Side-chain substitutions in a minibinder against a copper-binding protein

The target was a four-helix bundle copper-binding protein from Chitinophagaceae.

Target sequence: MTALAPSAQACLEAWINCENLLAEISLRQPGYAHSLEKTLDDCALMCMETWQAIKSNDPNTRNMMLLCIGLCEECADACNRYNDPFFSQCARACRKCANRMADVSLQSVLLQ

Starting binder sequence: MDENALKQLMKLPHNILSKIPKEEAKAIIKPVEYIVANEDQEEVNKTANELLEFFSKVDTEDPVQKHVAKFMLRFIRALKVLKSE

Structure prediction before any mutation:
């Protein structure tokens, strides 16, 4: 529970950044947008659900964290293809989330 | 309840709903504020579930309305978690 607090916070921040970027791009014409929107949408959902699982002590939390790492890394890579600080902010939040999830997942294995 | 998480989460509807007509935004934010303020867990759950039902049935080609519905489903689920702590 408390060992997962930094991961929960990073997940919350990644989710928030994905939602804010989604709001920014969904209101513009979508010429760039279909694969990026899908990536952000999938990442937002996974981050929100992983955050929820951590907060509720869901037995599936570790598996969700592992999936969240992958989606966050994909999202960060997608955002980094744009030379724009708003996208870079989202990429950093997603990368931080993936790193915190990876650290905790390894730590959880070692402590069991 | 995690007050810091609630504070961070409540910034999201302000940003996202500012992009839709004010009457629609008000109709969405009013029940959200009711959930935040209410201490009766049964009323909180009832209101949250009604919102989840509403947004789960949204079927639209409008990208803004589609995004708002997806966001609201994620947001209300998260708010329920915070209120249940």

All structures and effects on binding described here were computed, and none was measured.

The first variant put glycine in place of the binder's Asp2, glutamate in place of Arg74 and lysine in place of Glu85. Asp2 and Glu85 had formed salt bridges with the target's Lys55. Arg74 had lain against the target's Trp15, Ala44, Leu45 and Met48 while pairing with Glu19 and Asp41. The variant ranked far worse, and no reliable complex emerged. Both charge reversals probably turned attraction into repulsion.

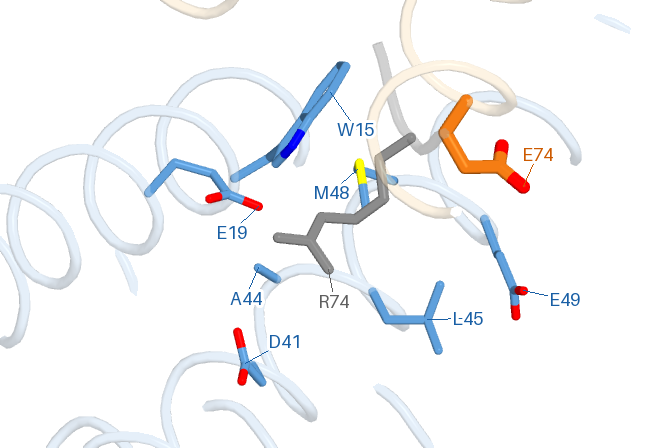
Glutamate in place of Arg74 near the target's Trp15, Glu19 and Asp41, with the old side chain gray, the new one orange and target residues blue. In every panel, a dashed line is a polar contact in that particular model; the description keeps to bonds found in a majority of the models.

The starting design, still the current lead, next received threonine in place of Leu12, phenylalanine in place of Arg74 and glutamine in place of Arg77. The binder's Leu12 had rested on the target's Ile16 and Glu19, and Arg77 had lain along Met48 and paired with Glu49. The predicted loss was large, with the binder's placement uncertain. Phenylalanine offers a nonpolar surface but no charge for the target's acids, which may be part of the reason.

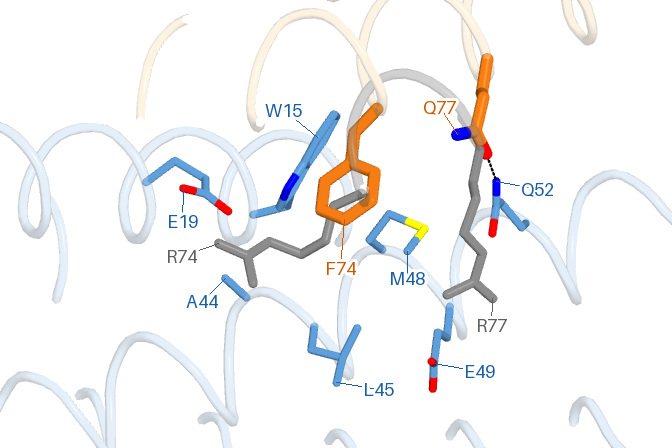
Phenylalanine in place of Arg74 and glutamine in place of Arg77, near the target's Trp15, Met48 and Glu49.

Another variant had leucine in place of Asn4, serine in place of Ala5 and glutamine in place of Phe71. Asn4 and Ala5 had only grazed the target's Gln9 and Leu12, respectively, whereas Phe71 had pressed against its Glu19. The modelled interaction became much weaker, leaving no dependable structure. Removing the aromatic ring is a plausible cause, although it was not tested alone.

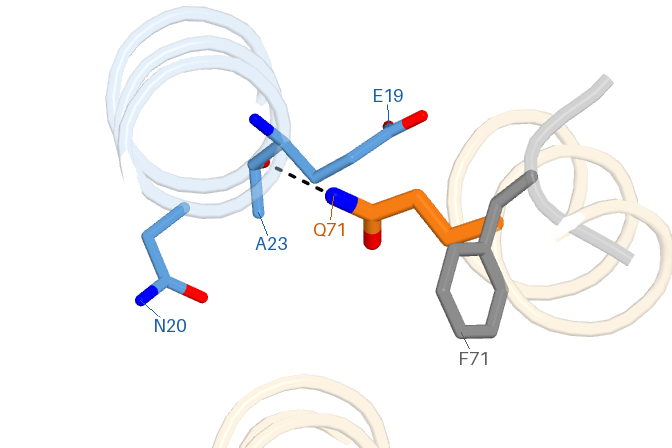
Glutamine in place of Phe71, beside the target's Glu19, Asn20 and Ala23.

Asparagine in place of Lys70 was then paired with valine in place of Arg74. Both original residues had formed salt bridges with the target's Asp41. This variant ranked far below the current lead and could not be positioned with confidence. The short, neutral replacements presumably left Asp41 without a partner.

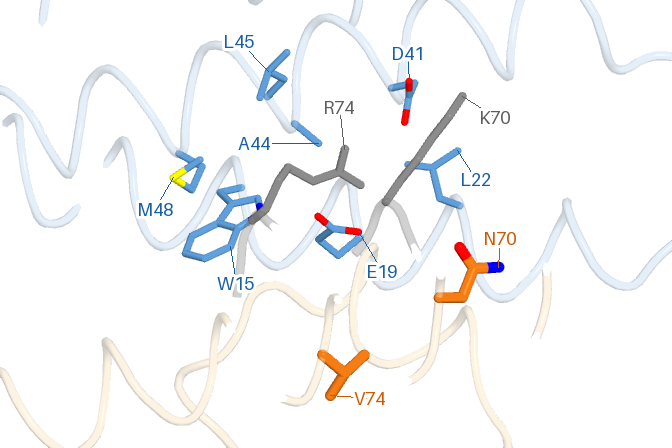
Valine in place of Arg74 and asparagine in place of Lys70, overlaid on the earlier design's pose near the target's Glu19 and Asp41.

The next substitutions were glutamate in place of Lys19, glutamine in place of Arg77 and serine in place of Ala78. On the target, Lys19 had touched Leu27, Arg77 had touched Met48 and Glu49, and Ala78 had sat against Trp15 and Trp51. A large predicted loss followed. Ser78 kept the tryptophan contacts and hydrogen-bonded to the target's Gln52, but the other new residues barely reached the target, and the binder's Val81 left Trp51 and Lys55. The added hydrogen bond apparently could not offset looser packing.

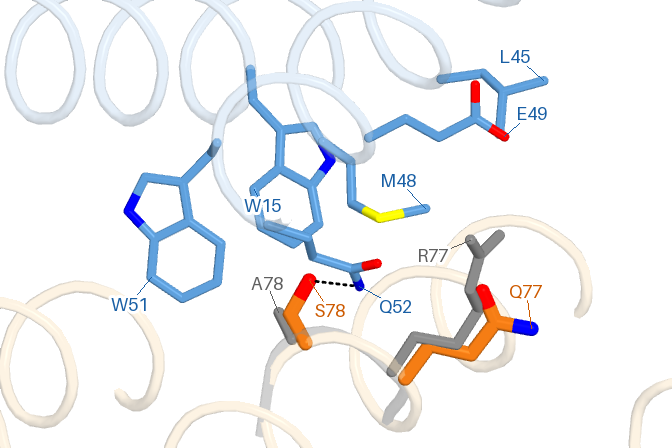
Serine in place of Ala78 and glutamine in place of Arg77, near the target's Trp15, Glu49, Trp51 and Gln52.

Isoleucine in place of Ala5, alanine in place of Phe75 and leucine in place of Ala78 came next. Phe75 had only brushed the target's Trp15, close to where Ala78 met both tryptophans. The variant ranked much worse, with no trustworthy binding arrangement. Leucine may have crowded the tryptophans, or losing Phe75 may have disturbed the binder's own packing.

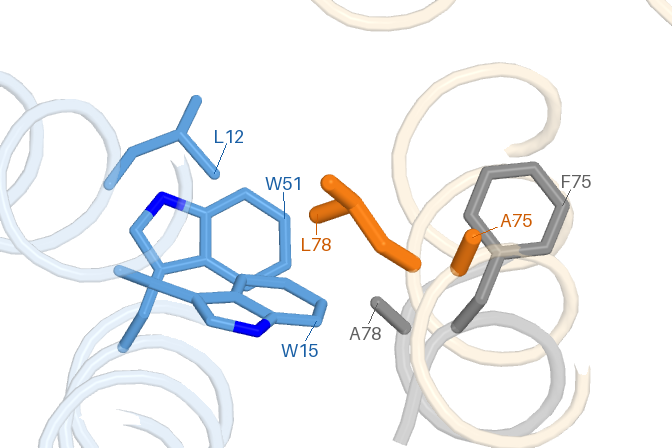
Leucine in place of Ala78 and alanine in place of Phe75, near the target's Leu12, Trp15 and Trp51.

Leucine in place of Arg74 was combined with asparagine in place of Val81, which had contacted the target's Trp51, Gln52 and Lys55. The modelled interaction weakened sharply, and the complex was again poorly defined. Acidic, aromatic and aliphatic replacements for Arg74 had now all accompanied large losses. None was made alone, but the pattern suggests that this site needs arginine's long stem and positive tip.

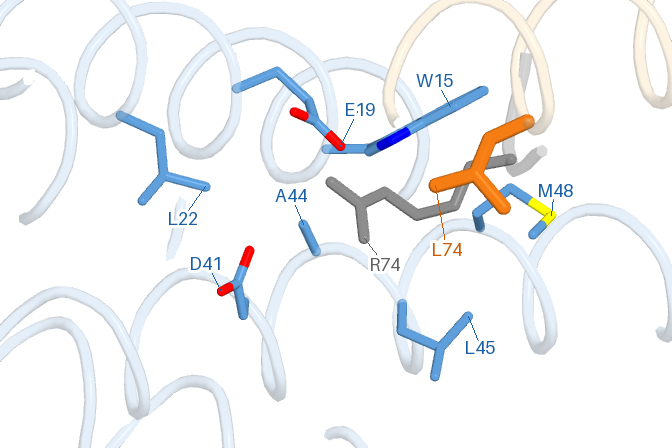
Leucine in place of Arg74, among the target's Trp15, Glu19, Asp41 and Met48.

A further variant carried lysine in place of both Glu3 and Gln65, neither of which had made steady contact with the target. It ranked better and became the current lead. The lysines also stayed off the interface, while the binder's Leu9 lost contact with the target's Leu12, and Val81 with Lys55. Added positive charge might suit the acidic target surface, but the contacts do not explain the gain.

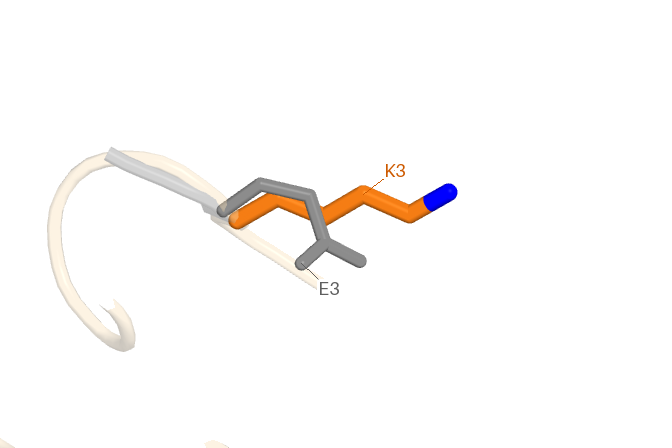
Lysine in place of Glu3, with no target residue near enough to draw.

This lead received lysine in place of Leu9, tyrosine in place of Asn15 and methionine in place of Phe71. Leu9 had rested on the target's Trp15, Asn15 had hydrogen-bonded to Asn20, and Phe71 had covered Glu19. The result was a large predicted loss and no credible docked structure. A charge beside the tryptophan, a disrupted hydrogen bond and a missing ring could each have contributed.

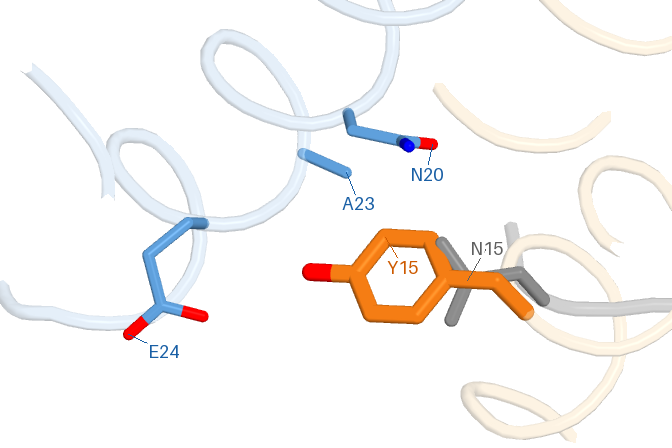
Tyrosine in place of Asn15, near the target's Asn20, Ala23 and Glu24.

Tyrosine in place of the binder's Leu12 was tried with serine in place of Pro63 and arginine in place of Glu85. On the target, the leucine had touched Ile16 and Glu19, the proline had skimmed Ser26, and the glutamate had paired with Lys55. The variant ranked far worse. Tyr12 lay against the target's Leu12 and Ile16, and Ser63 met Ser26, but Lys55 lost its salt bridges to both position 85 and the binder's Asp2. Repulsion between Arg85 and Lys55 is one likely contributor.

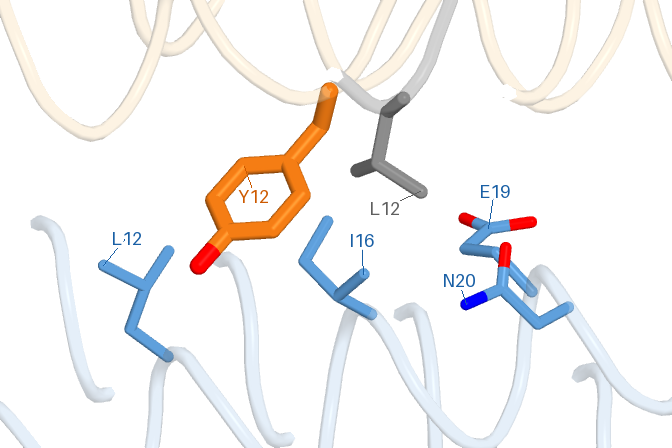
Tyrosine in place of the binder's Leu12, near the target's Leu12, Ile16 and Glu19.

Another variant introduced tyrosine in place of both His67 and Phe71, and isoleucine in place of Phe75. His67 had hydrogen-bonded to the target's Glu19 and lain against Leu22 and Ala23, while the phenylalanines had met Glu19 and, faintly, Trp15. The modelled interaction was much weaker. Yet these contacts persisted, and Tyr67 added a hydrogen bond to the backbone of Glu19. The binder's Arg74 gained packing on Glu19 and lost it on Ala44, but the contacts give no clear reason for so large a loss.

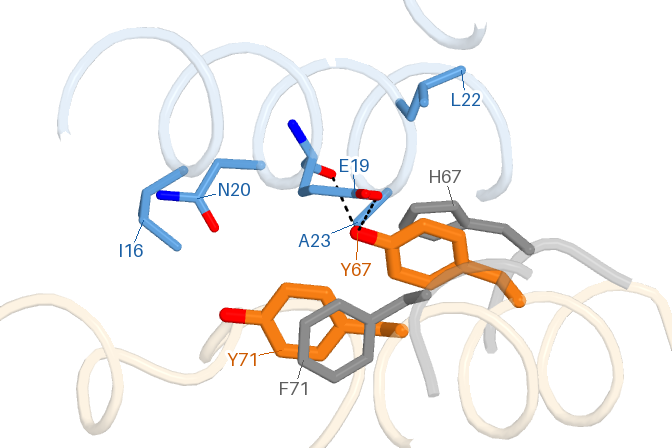
Tyrosines in place of His67 and Phe71, near the target's Glu19, Leu22 and Ala23.

Glutamate in place of Lys11, glutamine in place of Asn38 and alanine in place of Val68 altered positions with no lasting target contact. They produced a predicted gain and were carried forward into the current lead. None of the new residues engaged the target, so any benefit was presumably indirect, perhaps through the binder's fold.

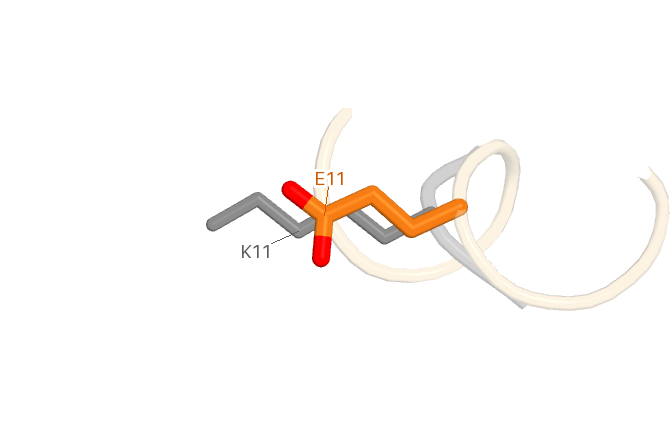
Glutamate in place of Lys11, with no target residue close enough to show.

Glutamate in place of Lys26, aspartate in place of Glu53 and alanine in place of Ser84 likewise changed binder residues outside the interface. The ranking was essentially unchanged, and the current lead was retained. The replacements made no steady target contacts, consistent with tolerant positions.

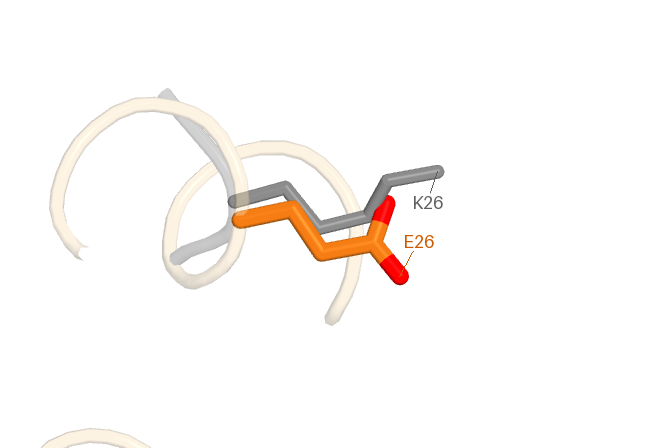
Glutamate in place of Lys26, with no target residue in view.

Glutamate in place of Lys26 appeared again, now with methionine in place of Pro13 and isoleucine in place of Val44. None of the original residues had steadily touched the target. The modelled interaction grew stronger, making this the current lead. The new residues remained off the interface, but the binder's Leu9 regained the target's Leu12, and Ala78 gave up a contact with Met48. Replacing proline, which lacks a backbone hydrogen-bond donor, may have relaxed the first helix, though its share cannot be separated.

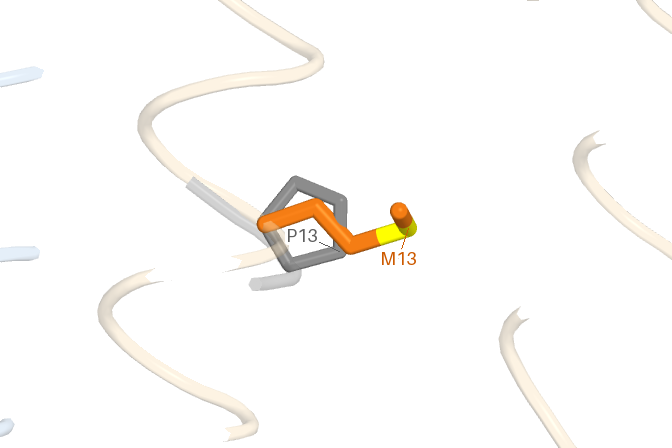
Methionine in place of Pro13, with no target residue nearby to draw.

Isoleucine in place of Leu9 was next combined with leucine in place of both Arg77 and Glu85. Leu9 had touched the target's Leu12 and Trp15, Arg77 had lain on Met48 and paired with Glu49, and Glu85 had paired with Lys55. There was no appreciable predicted gain or loss, and the lead stood. Ile9 kept only Trp15, Leu77 kept Met48, and Leu85 settled against Lys55 and Ser56. These salt bridges therefore seemed dispensable, or replaceable by packing.

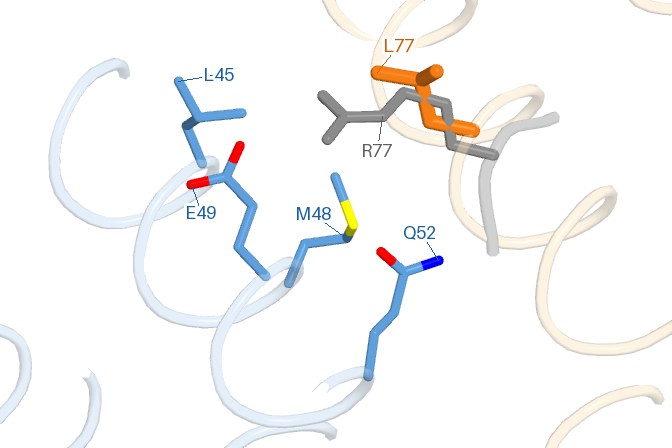
Leucine in place of Arg77, near the target's Met48, Glu49 and Gln52.

The current lead also received arginine in place of Lys19, asparagine in place of Arg77 and proline in place of Glu85. Lys19 had lain across the target's Ala23 and Leu27, and the other two had paired with Glu49 and Lys55. This variant ranked about the same and was not kept. Arg19 preserved the packing and added a salt bridge to the target's Glu24, Asn77 retained only a backbone hydrogen bond to Gln52, and Pro85 made no steady contact. The new bridge may have balanced the losses, or all may have mattered little.

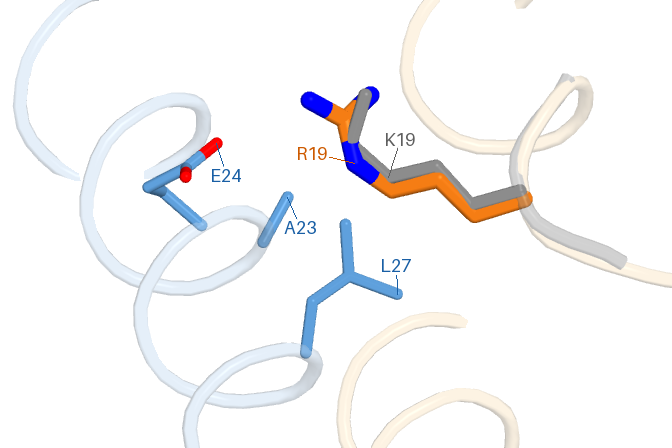
Arginine in place of Lys19, beside the target's Ala23, Glu24 and Leu27.

The best design overall carried Lys3, Glu11, Met13, Glu26, Gln38, Ile44, Lys65 and Ala68. It ranked far better than the start and had a confidently predicted interface, although none of these residues steadily touched the target.

Final binder sequence: MDKNALKQLMELMHNILSKIPKEEAEAIIKPVEYIVAQEDQEEINKTANELLEFFSKVDTEDPVKKHAAKFMLRFIRALKVLKSE

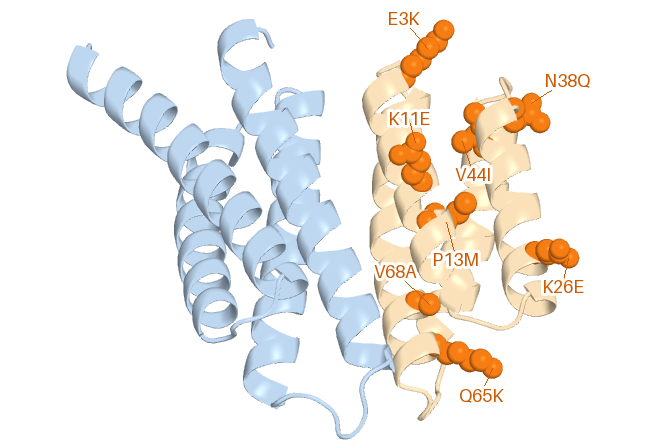
The final complex, with the target pale blue, the binder pale orange and side chains that differ from the start as orange spheres.

The predictions favor preserving the interface formed by the binder's first and fourth helices, with the caution that every substitution was tested in a group. Arg74 appears central, laying its stem against the target's Trp15 and Met48 and pairing with Glu19 and Asp41, the latter shared with Lys70. The favored design has nonpolar residues at binder positions 9, 12, 81 and 82, a small alanine at 78 against the tryptophans, His67 and Phe71 around the target's Glu19, hydrogen bonds from Gln8 and Asn15, and a long basic residue at 19. Positions 77 and 85 appear more tolerant. The predictions argue against replacing Arg74, adding bulk or polarity at 78, and putting positive charge at 85 near the target's Lys55. They favor seeking gains in residues that lie outside the contact surface.